Substitutions in a nanobody against D-fructose-6-phosphate amidotransferase

The target was D-fructose-6-phosphate amidotransferase from Chloroflexota, possibly a single domain of it: MSAYVIAFMQITDHEKYETYKAQVPETIALYDGEYLARGGDIETIEGDFLPERGILLKFPTLKRAKEWISSEEYKEPKKIRHNSAISNVILLDGI

The starting nanobody, numbered sequentially like the target, was: QVQLQESGGGLVEAGGSLRLSCLGSGLTDSIIIQGWFRQAPGKEREFVASINWRSGSTNYADSVKGRFTISRDNAKNTVYLQMSSLKPEDTAVYYCAGSRGLRISVWGQGTQVTVSS

Backbone model:
Amino acid sequence: MSAYVIAFMQITDHEKYETYKAQVPETIALYDGEYLARGGDIETIEGDFLPERGILLKFPTLKRAKEWISSEEYKEPKKIRHNSAISNVILLDGI
Amino acid sequence: QVQLQESGGGLVEAGGSLRLSCLGSGLTDSIIIQGWFRQAPGKEREFVASINWRSGSTNYADSVKGRFTISRDNAKNTVYLQMSSLKPEDTAVYYCAGSRGLRISVWGQGTQVTVSS
């Protein structure tokens, strides 16, 4: 069953965040992940939620997604994201 | 502490233009995203547009793309919504909002926009 990582961002340091954007795709690919959405326009349909940027990733399995999340390859890009954006990230099991 | 005040609403004919202003006071570095929402009678509040103060990045609802432009003036602490090619379905109370992180933390009082046919 596929698994999905959903992330929403408010970018607080544009220059640092650009370096994250450049580094993270190869880490995702190493774990067989793929982008289904990457920073397209966002509309708040309901609620007090106002993100600037949204990301949707698909992984072949929940296990593979978790391996990427905790991977050595993602470790440094993750630190850059933490220092350049406020984000909420969830992992969602697929059907 | 943070306050937002909208202005510029009014009555305008279809096809016309109007510029809304959102004056901020008490703004802090943590309020980085500002946006516009609108609510028509009997409908839910809907997103219109947003802007990141630092980067200038914008987002638009599909229904207003190409007709509305959000911008800012740092010197005046003001965010603008330039509305063009207005339609009767744009009739609503327009609200300015400020976001701390991913959550809206402050709303303005709203300004009425009425588009007559």
């Amino acid at each position: 069953m596929s698994a999905y990582v959903i992330a929403f961002m408010q970018i607080t340091d544009h220059e640092k965040y650009e370096t994250y954007k450049a580094q993270v795709p190869e880490t995702i690919a190493l774990y067989d992940g793929e982008y289904l959405a990457r920073g397209g326009d966002i509309e708040t349909i309901e609620g007090d939620f106002l993100p600037e940027r949204g990301i949707l990733l698909k992984f072949p399995t929940l296990k593979r997604a978790k391996e990427w999340i905790s991977s050595e390859e993602y470790k440094e890009p993750k630190k850059i994201r933490h220092n350049s954006a406020i984000s909420n990230v969830i992992l969602l099991d697929g059907i | 502490q943070v306050q937002l005040q909208e202005s510029g609403g009014g009555l305008v004919e279809a096809g016309g233009s109007l510029r809304l202003s959102c004056l901020g006071s008490g703004l802090t570095d943590s309020i980085i995203i500002q946006g516009w929402f609108r609510q028509a009678p009997g409908k839910e509040r809907e997103f219109v547009a947003s802007i990141n103060w630092r980067s200038g990045s914008t987002n638009y609802a599909d229904s207003v793309k190409g007709r509305f432009t959000i911008s800012r003036d740092n010197a005046k602490n003001t965010v603008y919504l330039q509305m063009s090619s207005l339609k009767p379905e744009d009739t609503a109370v327009y609200y300015c909002a400020g976001s701390r992180g991913l959550r809206i933390s402050v709303w303005g009082q709203g300004t009425q926009v009425t588009v007559s046919s």

All structures and binding effects described here were predicted by a model, and experiments might show otherwise.

The first variant combined Ile32 to Thr in CDR1 with Ser99 to Gly in CDR3, and was predicted to bind far more weakly. Ile32 had rested against target Thr12, and Ser99 against target Leu50. Both substitutions removed side-chain bulk, which may have loosened this packing, but the variant could not be placed reliably on the target.

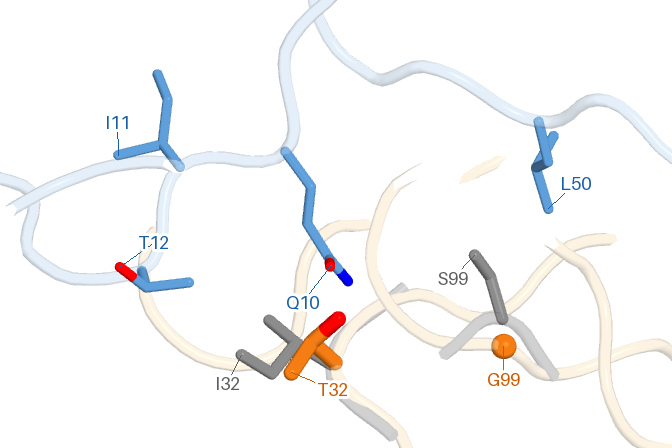
Ile32 to Thr and Ser99 to Gly, overlaid on the earlier pose near target Thr12 and Leu50, with old side chains gray, new ones orange and target residues blue. In every panel, a dashed line is a polar contact in that particular model; the text goes by what most predictions agree on, which may be fewer bonds.

Ile32 to Val, together with Ser57 to Arg in CDR2, reduced predicted binding. Valine offered less surface to target Thr12, while arginine replaced a residue that only grazed target Glu52. The modelled complex was too uncertain to separate their effects.

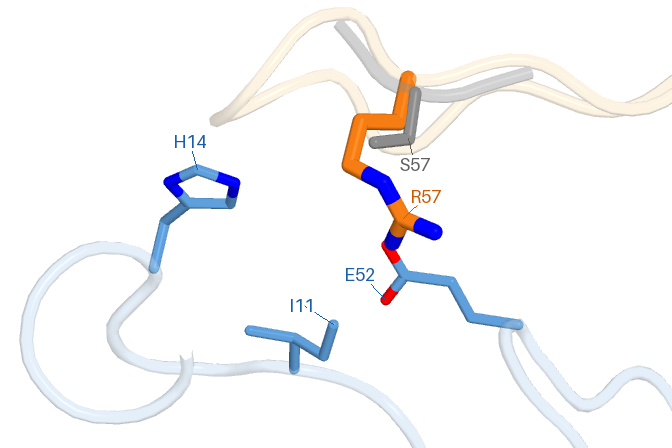
Ser57 to Arg, with target Ile11, His14 and Glu52.

Ser57 to Arg, Asn59 to Tyr, Ser99 to Ala and Leu102 to Ile together improved predicted binding. In CDR2, Arg57 reached target His14, and Tyr59 traded hydrogen bonds to the target backbone for packing and a hydrogen bond with target Glu52. In CDR3, Ala99 still lay against target Leu50. Ile102 touched less of the target than leucine had, but stayed against its Phe8, Phe49 and Pro51, kept the backbone pairing with its Leu50 and added a backbone hydrogen bond to its Asn88. No substitution could be credited alone, and all four entered the working design.

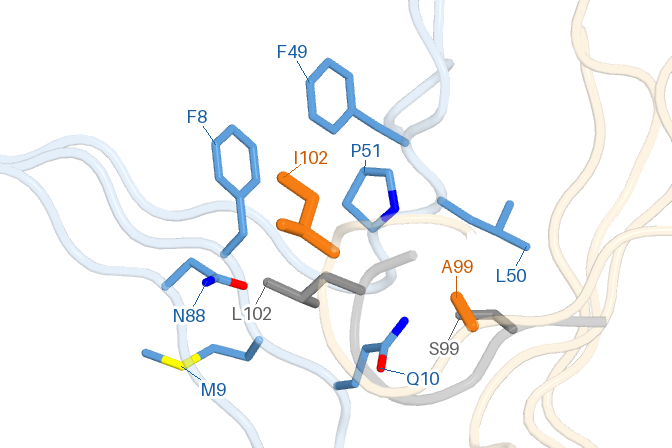
Leu102 to Ile and Ser99 to Ala, with target Phe8, Phe49, Leu50 and Pro51.

Ala99 to Thr with Ile102 to Ala was expected to reduce affinity sharply, and gave no dependable structure. Alanine was probably too short to fill the hydrophobic patch at target Phe8, Phe49 and Pro51, although the branched threonine might also have crowded target Leu50.

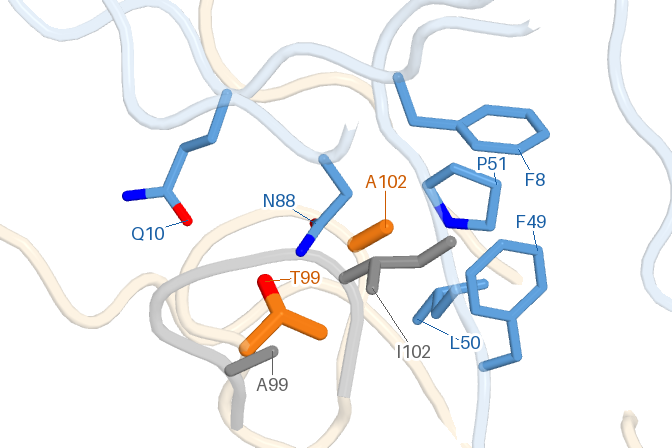
Ile102 to Ala and Ala99 to Thr, with target Phe8, Phe49 and Leu50.

When Ile33 to Asp was paired with Arg54 to Tyr, predicted binding fell steeply and the pose became uncertain. Ile33 had packed against target Gln10, Leu50 and Glu52, so aspartate would have put a negative charge beside both a hydrocarbon side chain and another acid. Tyrosine may also have forfeited the hydrogen bond from Arg54 to the backbone of target Thr12.

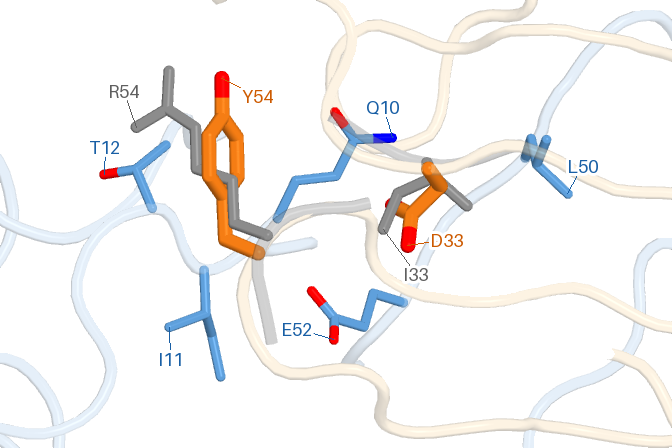
Arg54 to Tyr and Ile33 to Asp, overlaid on the earlier pose near target Thr12, Leu50 and Glu52.

A variant with the nanobody's Ser50 to Leu and Gly101 to Arg was predicted to bind much more weakly. Ser50 had only brushed target Leu50, whereas the backbone of Gly101 had hydrogen-bonded to target Gln10. A long side chain at 101 may have obstructed that close approach, though no reliable complex emerged to show it.

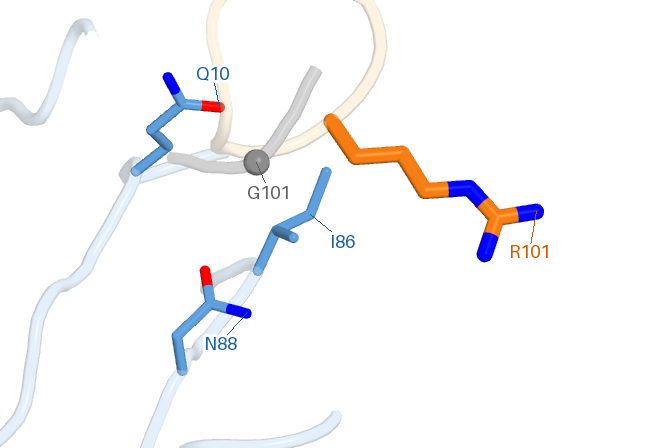
Gly101 to Arg, overlaid on the earlier pose near target Gln10, Ile86 and Asn88.

Ser50 to Met with Ile104 to Arg greatly reduced predicted binding and left the placement unresolved. Ile104, in CDR3, had paired its backbone with target Asp48 and packed against target Phe49 and Leu50. Despite the nearby acid, a long, charged side chain may have suited this partly hydrophobic spot poorly. Methionine at 50 could also have caused crowding.

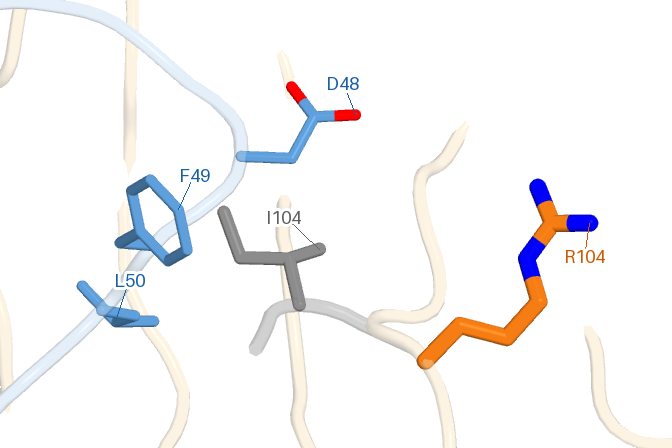
Ile104 to Arg, overlaid on the earlier pose near target Asp48, Phe49 and Leu50.

Ile32 to Val on its own was expected to reduce affinity. Valine still met target Gln10 and Thr12 but, being one carbon smaller, no longer reached target Ile86. The salt bridge from framework Lys65 to target Asp41 also disappeared. The fuller isoleucine appeared to fit better.

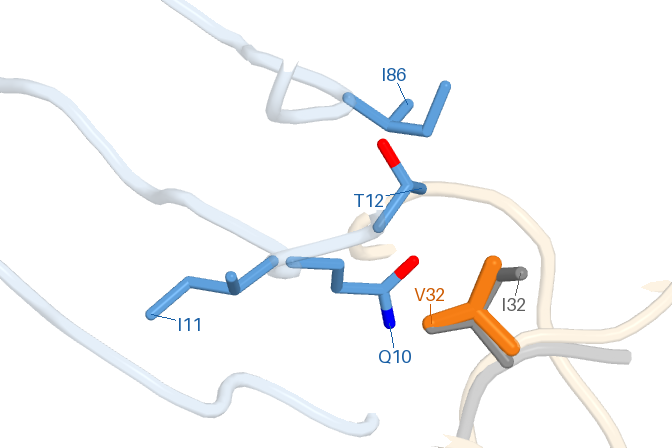
Ile32 to Val, with target Gln10, Thr12 and Ile86.

Combining Ala97 to Ser with Ile104 to Arg caused a large drop in predicted binding, with no trustworthy pose. Ala97 had hardly contacted target Leu50. Arg104 had now given similar results with different partners, which cast suspicion on it without isolating it.

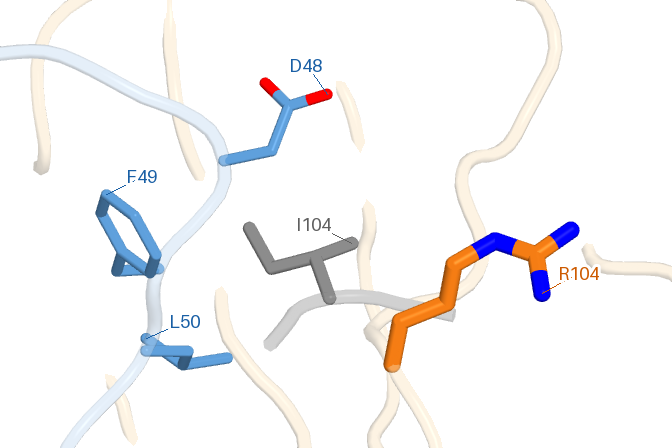
Ile104 to Arg, overlaid on the earlier pose beside target Asp48, Phe49 and Leu50.

Asn52 to Ser with Arg54 to Lys, both in CDR2, was predicted to bind far more weakly. Ser52 kept the hydrogen bond to target Glu52, and Lys54 still touched target Thr12, but the bonds to the backbone of target Ile11 and Thr12 were lost. Ile32 and Ile33 also gave up some packing, while Arg57 and Tyr59 gained bonds to the target backbone. These mixed changes did not readily explain so large an effect.

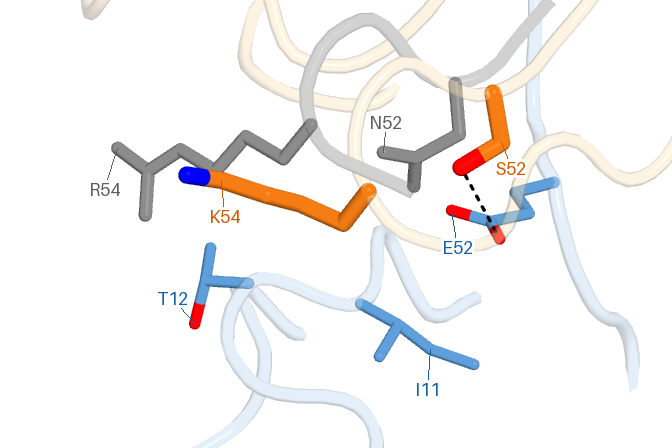
Asn52 to Ser and Arg54 to Lys, with target Ile11, Thr12 and Glu52.

Asn52 to Asp, Tyr59 to Ser, Gly101 to Leu and Arg103 to Thr together reduced predicted binding severely, and no credible complex was obtained. Asp52 would have faced the like charge of target Glu52, Ser59 lacked the ring that had packed there, and Leu101 added bulk beside target Gln10. Arg103 had made little contact. Any of the four could have contributed.

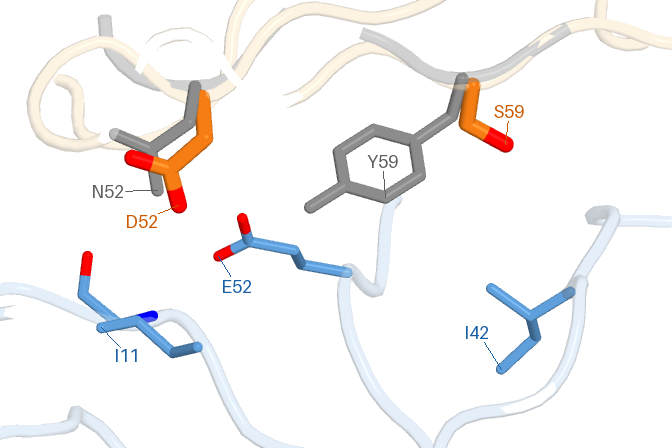
Asn52 to Asp and Tyr59 to Ser, overlaid on the earlier pose near target Ile11, Ile42 and Glu52.

The single substitution Ile33 to Met was expected to enhance affinity. Methionine stayed against target Leu50 and Glu52 but let go of target Gln10, and Ala99 and Ile102 each lost a contact. The contacts therefore did not account for the gain, although a flexible, unbranched side chain may have settled more comfortably here. Met33 joined the working design.

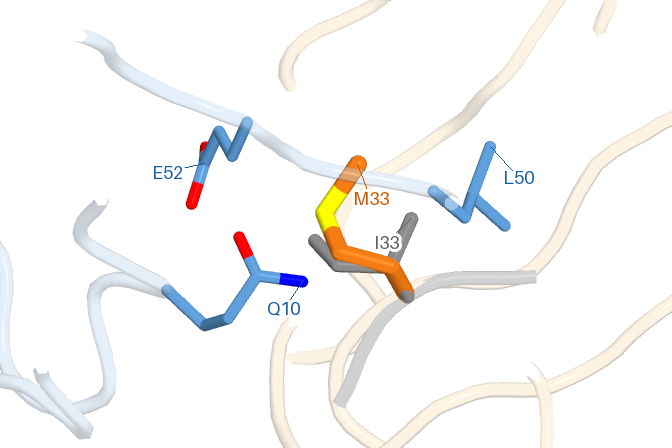
Ile33 to Met, with target Gln10, Leu50 and Glu52.

With Asn52 to Asp and Tyr59 to Arg, predicted binding was much reduced and the arrangement was uncertain. Both original residues had hydrogen-bonded to target Glu52. Arginine could in principle have paired with that acid, but repulsion from Asp52, loss of the tyrosine ring, or both may have outweighed any benefit.

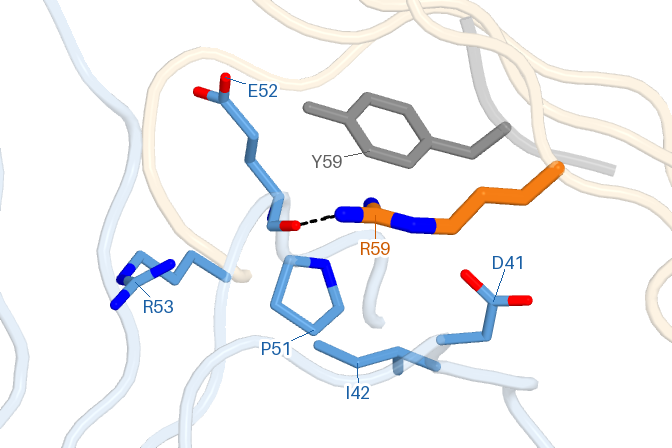
Tyr59 to Arg, with target Asp41, Ile42 and Glu52.

Arg54 to Lys with Ile104 to Pro was predicted to bind more weakly. Lys54 packed against target Thr12, which arginine by then scarcely reached. Pro104 still touched target Asp48 and Leu50, but the backbone hydrogen bond to Asp48 was gone. Proline has no amide hydrogen to donate, making this a plausible cause.

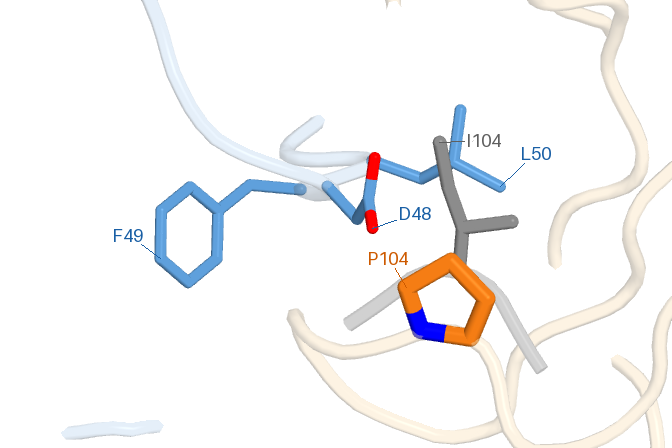
Ile104 to Pro, with target Asp48, Phe49 and Leu50.

Asn52 to Ser with Ile104 to Ala improved predicted binding. Ala104 shed the isoleucine's packing but preserved the backbone bond to target Asp48, suggesting that the main chain mattered more here than bulk. Ser52 held target Glu52 while giving up target Ile11. Met33 gained target Pro51, and Arg57 shifted its hydrogen bond from target His14 to the backbone of target Gly39. Both substitutions were carried forward. Ser52 had earlier accompanied a large predicted loss, so its effect seemed to depend on its surroundings.

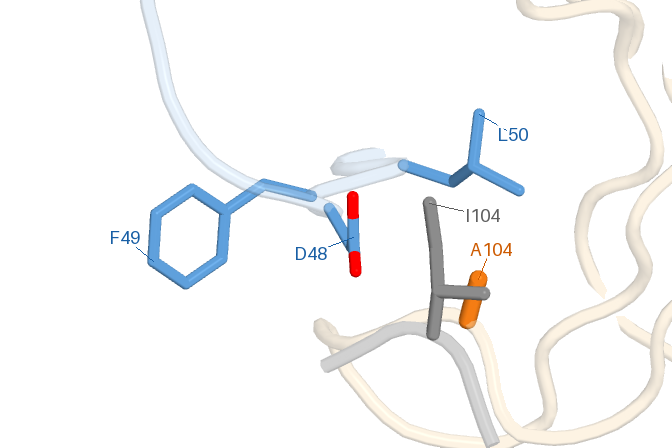
Ile104 to Ala, with target Asp48, Phe49 and Leu50.

Ser52 to Arg alone was expected to reduce affinity greatly, and yielded no reliable pose. Although its charge complemented target Glu52, arginine was probably too large for a site where serine and asparagine had formed hydrogen bonds at close range.

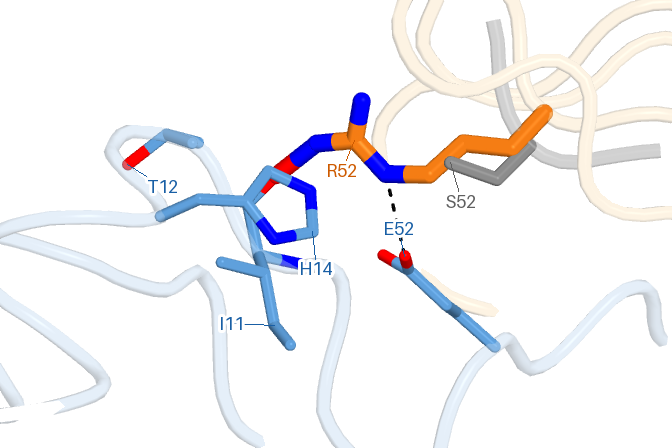
Ser52 to Arg, with target Ile11, Thr12, His14 and Glu52.

A variant carrying Gln34 to Phe in CDR1 and Arg54 to Lys was predicted to bind more tightly, and became the working design. Before and after, residue 34 only skimmed target Leu50, and residue 54 only skimmed target Thr12 and His14. Tyr59 lost its contact with target Asp41. Nothing in these contacts explained the improvement.

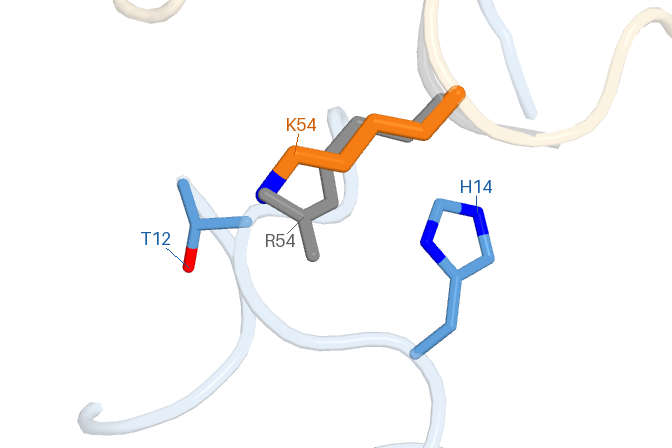
Arg54 to Lys, with target Thr12 and His14.

Arg57 to Leu left predicted binding essentially unchanged and was not retained. Leucine gave up the hydrogen bonds to the backbone of target Gly39 and Gly40, while Tyr59 regained target Asp41. Those bonds apparently added little, or their loss was offset.

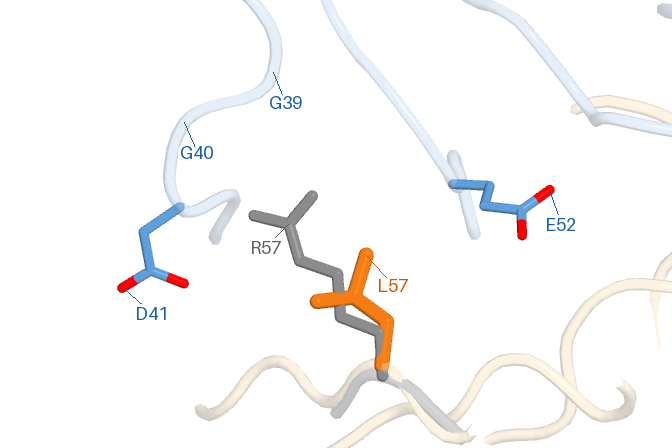
Arg57 to Leu, with target Gly39, Gly40, Asp41 and Glu52.

The best design carried Met33, Phe34, Ser52, Lys54, Arg57, Tyr59, Ala99, Ile102 and Ala104. It had a confidently modelled interface and was predicted to bind far more tightly than the starting nanobody: QVQLQESGGGLVEAGGSLRLSCLGSGLTDSIIMFGWFRQAPGKEREFVASISWKSGRTYYADSVKGRFTISRDNAKNTVYLQMSSLKPEDTAVYYCAGARGIRASVWGQGTQVTVSS

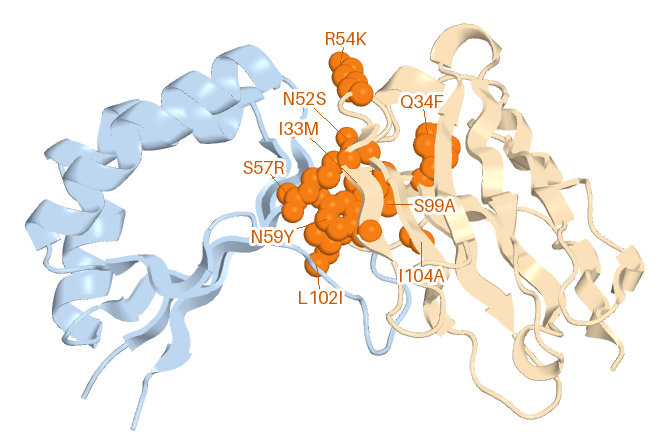
The final complex, with the target pale blue, the nanobody pale orange and side chains that differ from the start as orange spheres.

Overall, the predictions favored a binder that gripped the target loop from Asp48 to Glu52. In CDR3, this meant backbone hydrogen bonds from 102 to target Leu50 and from 104 to target Asp48, a sizeable hydrophobic residue at 102 against target Phe8, Phe49 and Pro51, and glycine at 101 beside target Gln10. Alanine sufficed at 99 and 104. In CDR1, isoleucine was preferred to valine at 32, and methionine to isoleucine at 33. Target Glu52 was best met by a small, neutral hydrogen-bonding residue at 52 and tyrosine at 59, while position 57 was more tolerant. Framework Phe37 and Phe47 covered target Leu50, and Arg45 and Lys65 formed salt bridges with target Asp48 and Asp41.

The predictions argued most directly against valine at 32 and arginine at 52. On the weaker evidence of combined substitutions, they also disfavored acids at 33 or 52, bulk at the nanobody's positions 50 and 101, alanine at 102, and proline or arginine at 104.